A nanobody against a helix-turn-helix domain, change by change

The starting design is a 118-residue nanobody that sits against the helices and adjoining loops of its target, a helix-turn-helix type 11 domain-containing protein from Actinomycetota. All structures and outcomes here are computed, not measured, and each effect comes from comparing predicted interfaces.

Target sequence: MHDYRLIGAKEVASKLGVSKGTAYRIIRDLNADMEAEGKKTIPGKVDEGKFMLAYFADLPGRSAGDER

Starting nanobody: QVQLVETGGGLVQAGGSLRLSCATSGFTFTDYVMGWYRQAPGKERELVASIANGGFAKYADSVKGRFTISRDNAKNTISLEMNSLKPDDTAVYYCNIRHIITRRRGNWGQGTQVTVSS

Computed backbone of the complex, before any changes:
């Protein structure tokens, strides 16, 4: 089951310890990846799951939830 | 250029504590999310804890409440304080990094062995 929680630049900046400008760049880059995968995006927001997988993900493991 | 060296492993009895350290060099420390990983024999490597610049940290469920990741930007080190150790924590522990812009991961080092006897 896919949970579509969107996060913005404020939360991205807070979690990564970067400026708001850098957070918007990160959001844009992650959304470009999602659009290349055929997924729709909203400017200035990013799927929380995509963000967490990009920076805080476990390595692929034995569990059923394969999040990259 | 990028170098990561793990130290602090050893043999400890169940219930004991260890503190792992990762010395880093060759990069701008604050440009990276950093983490500790572990790999037990015959198993895949798994994330134990990660920490971003500014202190946000994420832990594997199996270590929450027992392990604490920290970073020292002045010393370019990452540490993992491990308390209430269990035999299931036995593994080689690795540190690694992920660049916040390029998302490239560093190369894996040799790691440090942690062995928890019952």

Numbering runs sequentially along each chain, without an antibody scheme. All three binding loops (CDRs) take part. In CDR1, Val33 rests on target Tyr55 and Phe56. In CDR2, Ala52, Phe56 and Lys58 gather around target Phe56, while Asn53 hydrogen-bonds to target Gly17. In CDR3, Arg103 lies against target Leu30 and Tyr55 and forms a salt bridge with target Asp33. This design is the current lead until a variant outranks it.

The first variant combines Val33Ala and Phe56Tyr, and it ranks far lower. No reliable pose is predicted, so there are no new contacts to inspect. Alanine offers less surface than valine to target Tyr55 and Phe56, which may matter, but its effect cannot be separated from the tyrosine's.

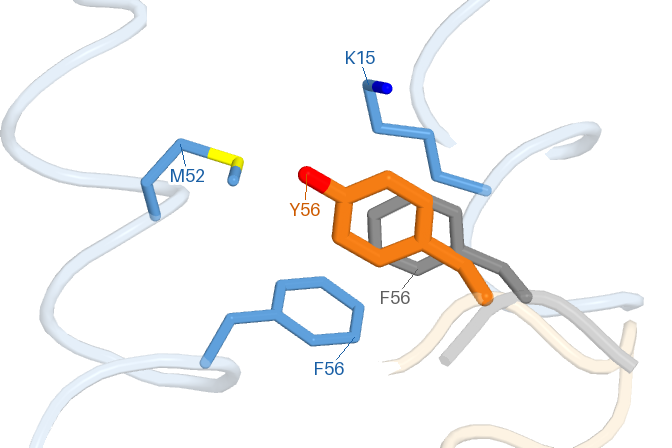
Phe56Tyr beside target Lys15, Met52 and Phe56, with the old side chain gray, the new one orange and target residues blue. Here and below, any dashes link polar atoms that lie close in one sampled model; the text counts only contacts that most of the models share.

Val33Thr with Ile101Trp also ranks far below the starting design. The pose moves, and the threonine trades packing against target Tyr55 for a hydrogen bond to its backbone. The tryptophan touches target Arg25 but misses Ile26, which isoleucine reaches. Lost nonpolar packing at either site could be responsible.

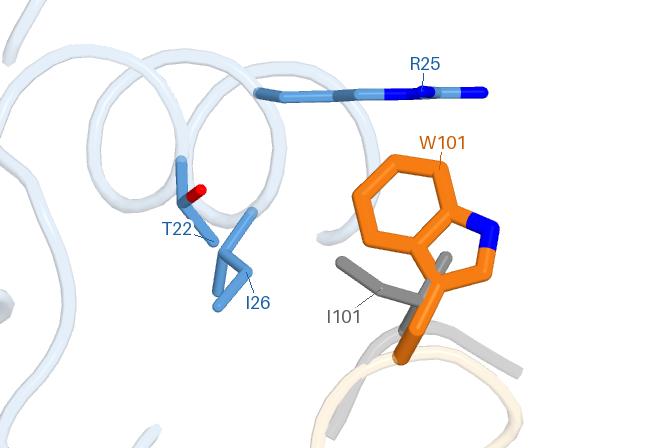
Ile101Trp with target Thr22, Arg25 and Ile26.

Pairing Asn53Ile with Arg103Met sends the ranking far lower, and the nanobody cannot be placed with confidence. Isoleucine's side chain cannot hydrogen-bond to target Gly17, and neutral methionine cannot form a salt bridge with target Asp33. Either loss might contribute.

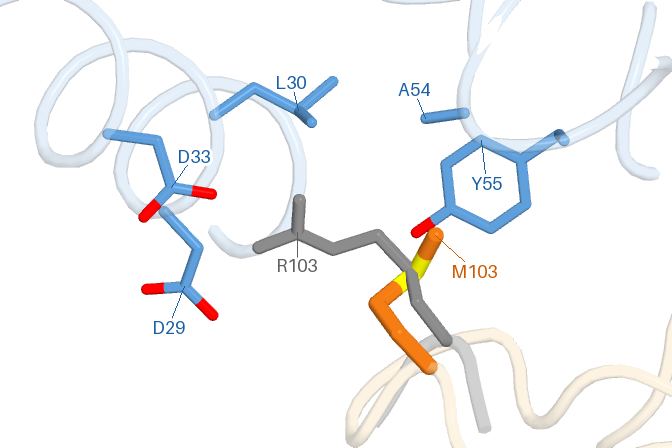
Arg103Met near target Leu30, Asp33 and Tyr55.

A variant carrying Ala52Glu, Phe56Ser and Ile101His ranks far lower, again with an uncertain pose. Glutamate would bring a charge against nonpolar target Leu16 and Phe56, while serine removes the ring covering target Met52. Both seem unfavorable, and histidine may also fit target Ile26 less well than isoleucine does.

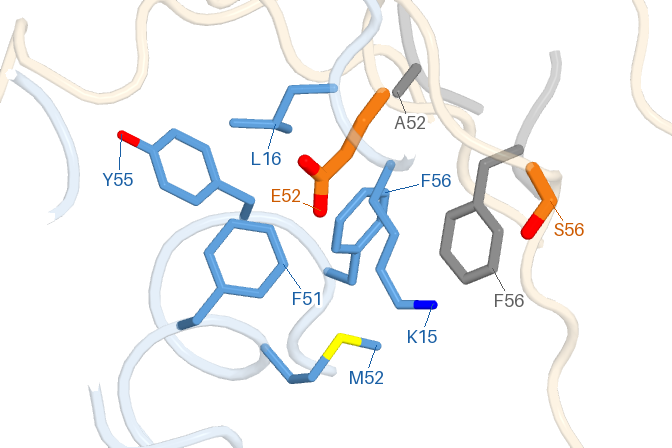
Ala52Glu and Phe56Ser laid onto the earlier pose, near target Leu16, Met52 and Phe56.

Phe56Tyr together with Arg105Asn ranks higher and becomes the current lead. Tyrosine keeps the ring's contacts with target Lys15, Met52 and Phe56. Where Arg105 has no steady partner, the asparagine meets target Leu59 and bonds to the backbone of target Pro60. The pose shifts, bringing framework Tyr37 and Arg45 onto the same target loop. Tyrosine is evidently tolerated, which casts suspicion on Val33Ala in the first variant.

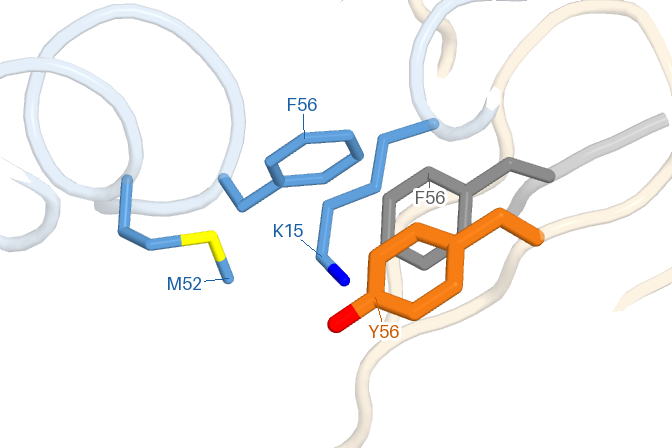
Phe56Tyr against target Lys15, Met52 and Phe56.

With Ser50Glu and Ala52Gly, the design ranks far below the new lead and has no dependable pose. Ser50 only grazes target Phe56, so a longer, charged side chain may be hard to accommodate there. Glycine also removes a methyl group that touches target Leu16 and Phe56.

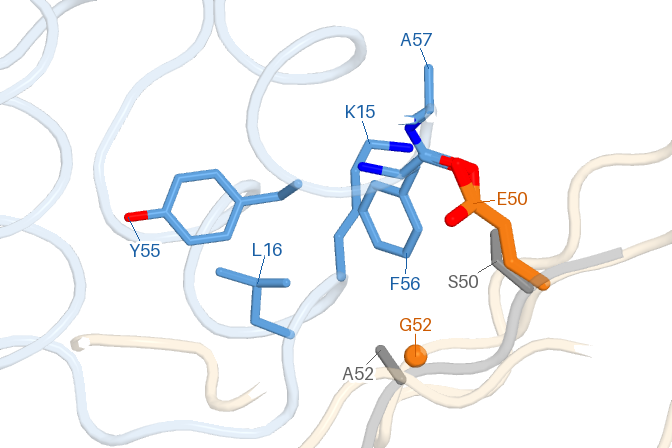
Ala52Gly and Ser50Glu near target Leu16, Tyr55 and Phe56.

Introducing Val33Trp and Tyr56Trp gives a far lower rank. The prediction settles on no clear arrangement. Both original side chains already touch target Phe56, so two bulky indole rings may overcrowd that patch.

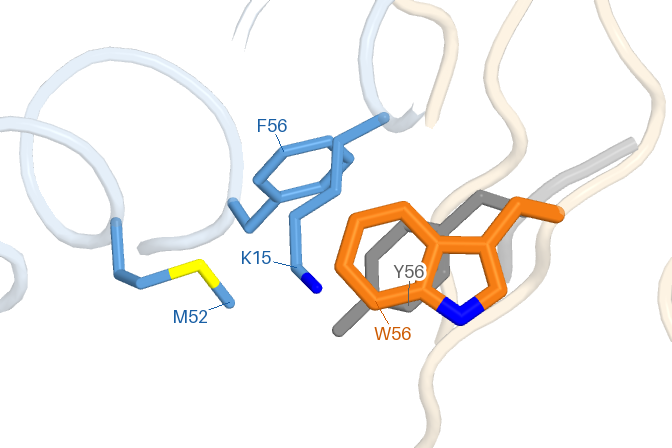
Tyr56Trp laid onto the earlier pose, with target Lys15, Met52 and Phe56.

Ser50Trp plus Ile100Tyr ranks far lower. The tryptophan lies on target Phe56 and bonds to the backbone of target Ala57, while the tyrosine keeps isoleucine's contacts and adds others, including target Leu16. Elsewhere, however, binder Arg45 loses its bonds to the target loop, and binder Tyr56 leaves target Met52. The added bulk may make local contacts at the expense of the wider fit.

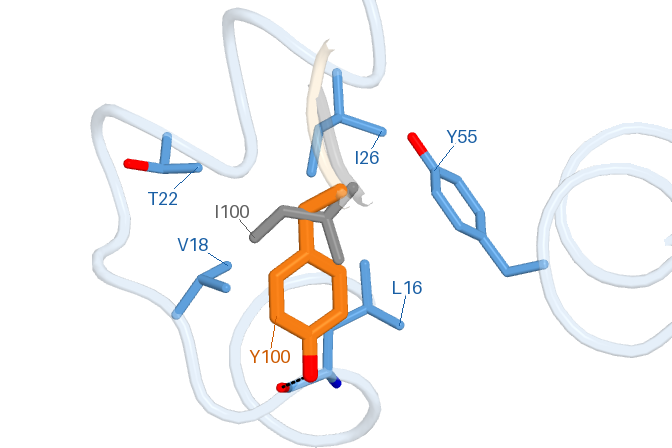
Ile100Tyr among target Leu16, Val18 and Tyr55.

Ala52Gly returns alongside Lys58Phe, and this pair ranks higher, making it the current lead. Glycine only brushes the surface that alanine covers. Phenylalanine retains lysine's contacts with target Met52 and Phe56 and adds Ala57, and its uncharged ring plausibly suits this nonpolar patch. Binder Ser50 now packs against target Phe56 and bonds to its backbone. Since glycine is acceptable here, Ser50Glu looks the likelier problem in the earlier pairing.

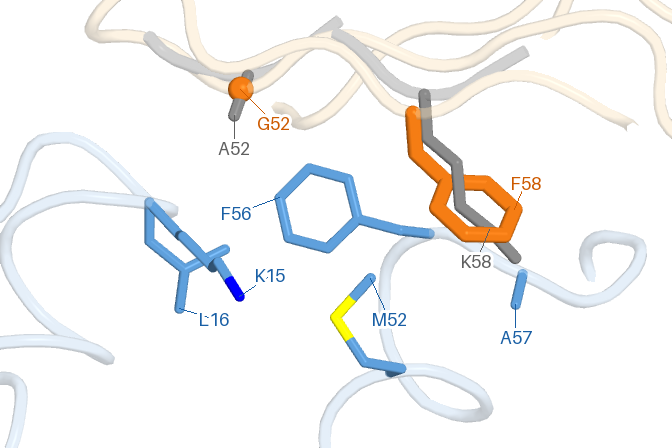
Lys58Phe and Ala52Gly with target Leu16, Met52, Phe56 and Ala57.

The combination of Gly54Asn and Asn105Tyr ranks lower. Asn54 reaches target Ser14 and Gly17, whereas glycine makes only faint contact. Tyr105 exchanges target Pro60 for Asp58, and binder Tyr37, Asn96 and Arg98 lose contacts with target Leu59 or Pro60. That rearrangement may outweigh the new hydrogen bonds.

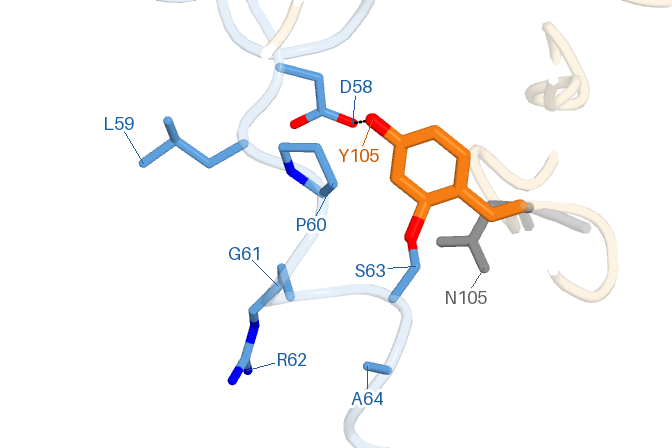
Asn105Tyr beside target Asp58, Leu59 and Pro60.

Gly52Val, Tyr56Phe and Phe58Arg together rank far lower. Valine packs against target Leu16 and Phe56, but the pose changes and the binder's ring at 56 loses steady contact. Arg58 places a positive charge near target Lys15. Crowding by valine and repulsion between like charges are both plausible causes.

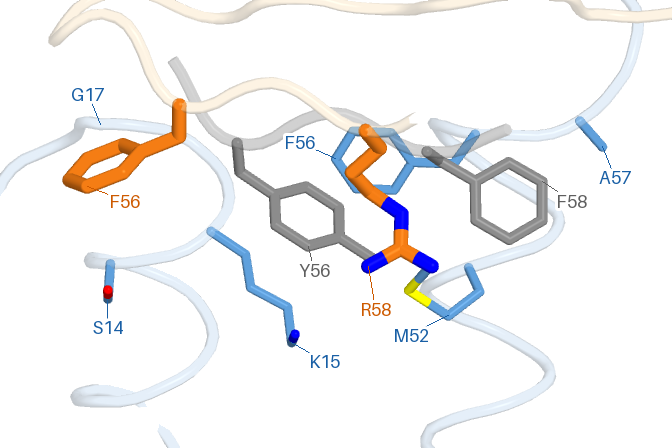
Phe58Arg and Tyr56Phe near target Lys15, Met52 and Phe56.

Making Arg98Ser and Arg103Thr lowers the rank. Serine gives up arginine's hydrogen bonds to the backbone of target Ala54 and Leu59, and threonine loses both the salt bridge to target Asp33 and the packing against target Tyr55. These short side chains seem unable to span the gap.

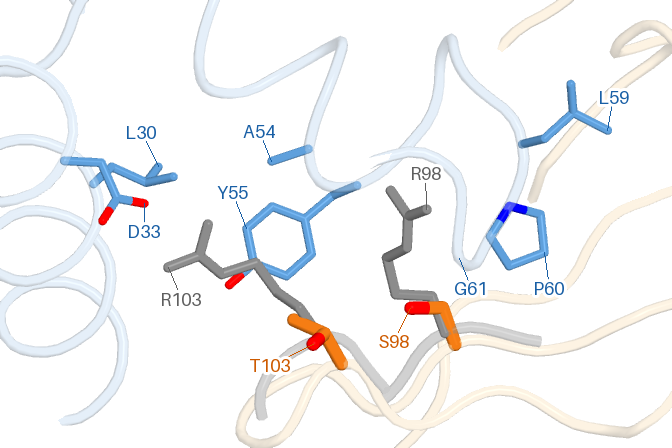
Arg98Ser and Arg103Thr with target Asp33, Ala54, Tyr55 and Leu59.

Arg103Met with Asn105Leu ranks far beneath the current lead. Methionine still lies against target Tyr55 but cannot pair with Asp33, suggesting that length alone does not replace arginine. Leucine loses asparagine's contact with target Pro60 and just skims Gly61, so it may share the blame.

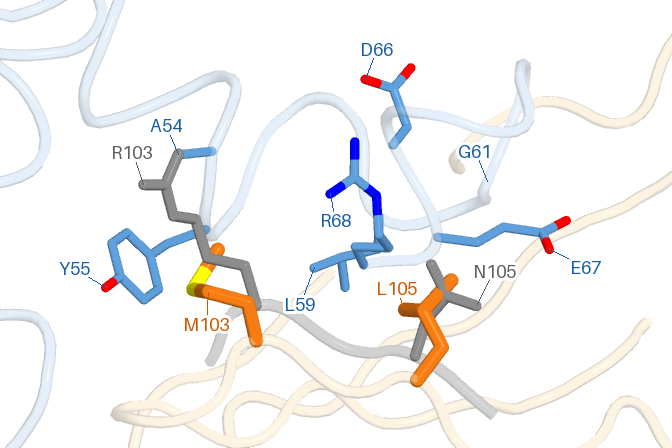
Arg103Met and Asn105Leu near target Ala54, Tyr55 and Gly61.

A variant with Asn53Val, Gly54Asn and Asn105Arg ranks higher and takes over as the current lead. Valine gives up a hydrogen bond to target Gly17, but keeps the backbone pairing with target Leu16 and adds packing against it. Asn54 rests on target Gly17. The restored Arg105 touches target Pro60, as framework Arg45 now does, and framework Tyr37 bonds to target Asp58. The gain could arise in either region.

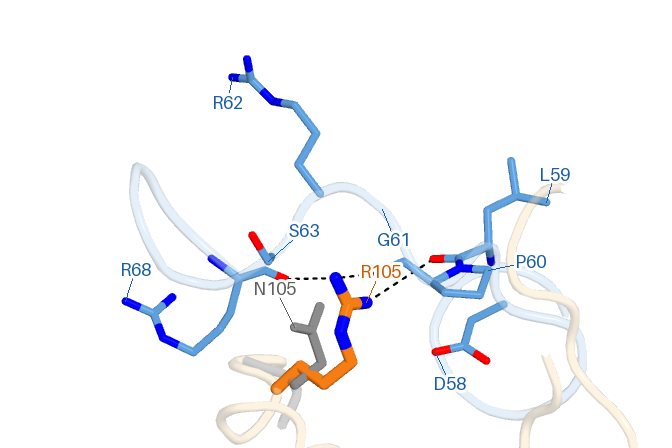
Asn105Arg beside target Asp58, Leu59 and Pro60.

Ile101Tyr, Arg103His and Asn107Trp leave the design ranked far lower, with no trustworthy pose. Histidine is shorter than arginine and mostly neutral, so it probably cannot keep the salt bridge to target Asp33. The rings introduced at 101, near target Arg25, and at 107, near target Arg68, have unknown effects.

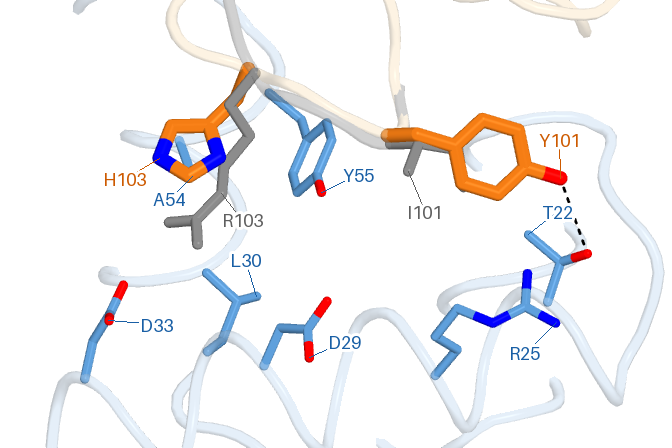
Arg103His and Ile101Tyr with target Arg25, Asp33 and Tyr55.

When Val33Ile, Gly52Thr and Tyr56Phe are combined, the rank is far lower. Isoleucine adds contact with target Leu16, and threonine bonds to the backbone of target Lys15. Yet the binder's ring at 56 keeps only target Lys15, and binder Tyr37 loses target Asp58 and Pro60. As with valine, a branched residue at 52 may displace its neighbors.

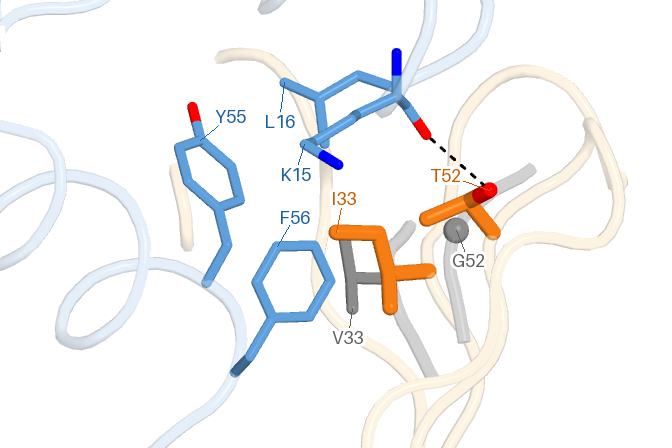
Val33Ile and Gly52Thr among target Lys15, Leu16, Tyr55 and Phe56.

The set Gly52Ala, Tyr56Lys and Arg103Lys ranks far lower too. In an altered pose, alanine touches target Leu16, but Lys56 abandons the patch that tyrosine covers. Lys103 still packs against target Leu30 and Tyr55 but makes no salt bridge, so keeping the charge does not guarantee keeping the interaction.

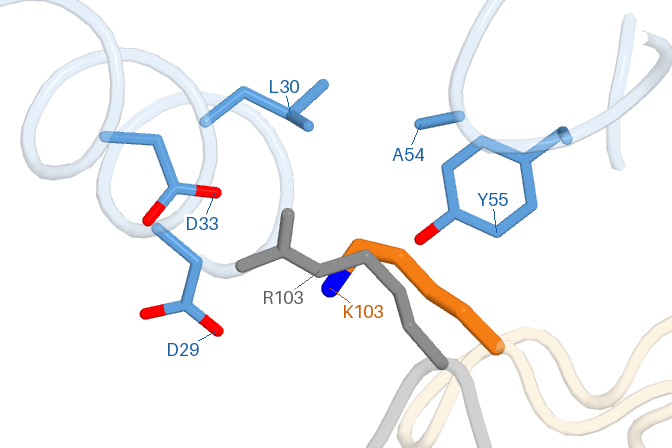
Arg103Lys near target Leu30, Asp33 and Tyr55.

The best design overall is the lead produced by Asn53Val, Gly54Asn and Asn105Arg. It ranks far higher than the start and has a confidently predicted interface. With position 105 back to arginine, its net changes are Ala52Gly, Asn53Val, Gly54Asn, Phe56Tyr and Lys58Phe.

Final nanobody: QVQLVETGGGLVQAGGSLRLSCATSGFTFTDYVMGWYRQAPGKERELVASIGVNGYAFYADSVKGRFTISRDNAKNTISLEMNSLKPDDTAVYYCNIRHIITRRRGNWGQGTQVTVSS

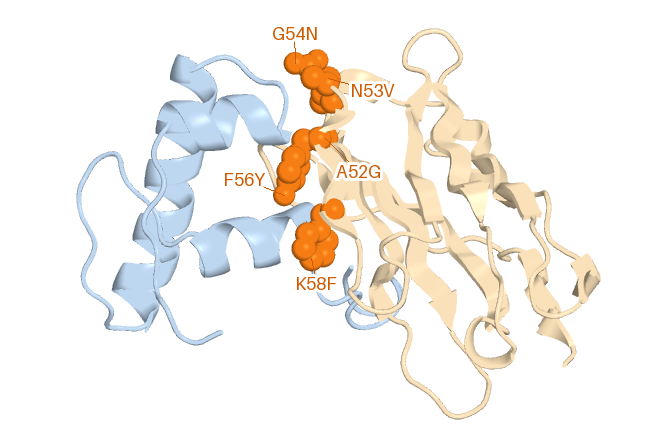
The final complex, with the target pale blue, the binder pale orange and side chains that differ from the start as orange spheres.

The predictions favor a binder that covers the target's nonpolar patch of Leu16, Met52, Tyr55 and Phe56 without crowding it. Because every variant carries several changes, the preferences at single positions are inferences. Aromatic rings suit binder positions 56 and 58, with tyrosine and phenylalanine faring best. Compact residues sit beside them: valine at 33, serine at 50 and glycine at 52. Binder Val53 and Ile100 combine nonpolar packing with backbone hydrogen bonds.

Around that core, the predictions favor arginine at binder 103 to reach target Asp33, and arginine at 98 to meet target Tyr55 and Asp58. Binder Tyr37, Arg45, Arg105 and Trp108 gather on target Pro60, so the framework deserves attention too. The changes to avoid, for the best predicted binding, are bulk or negative charge at binder 50 and 52, loss of the ring at 56, and replacement of Val33, Ile101 or Arg103, even by a close chemical relative.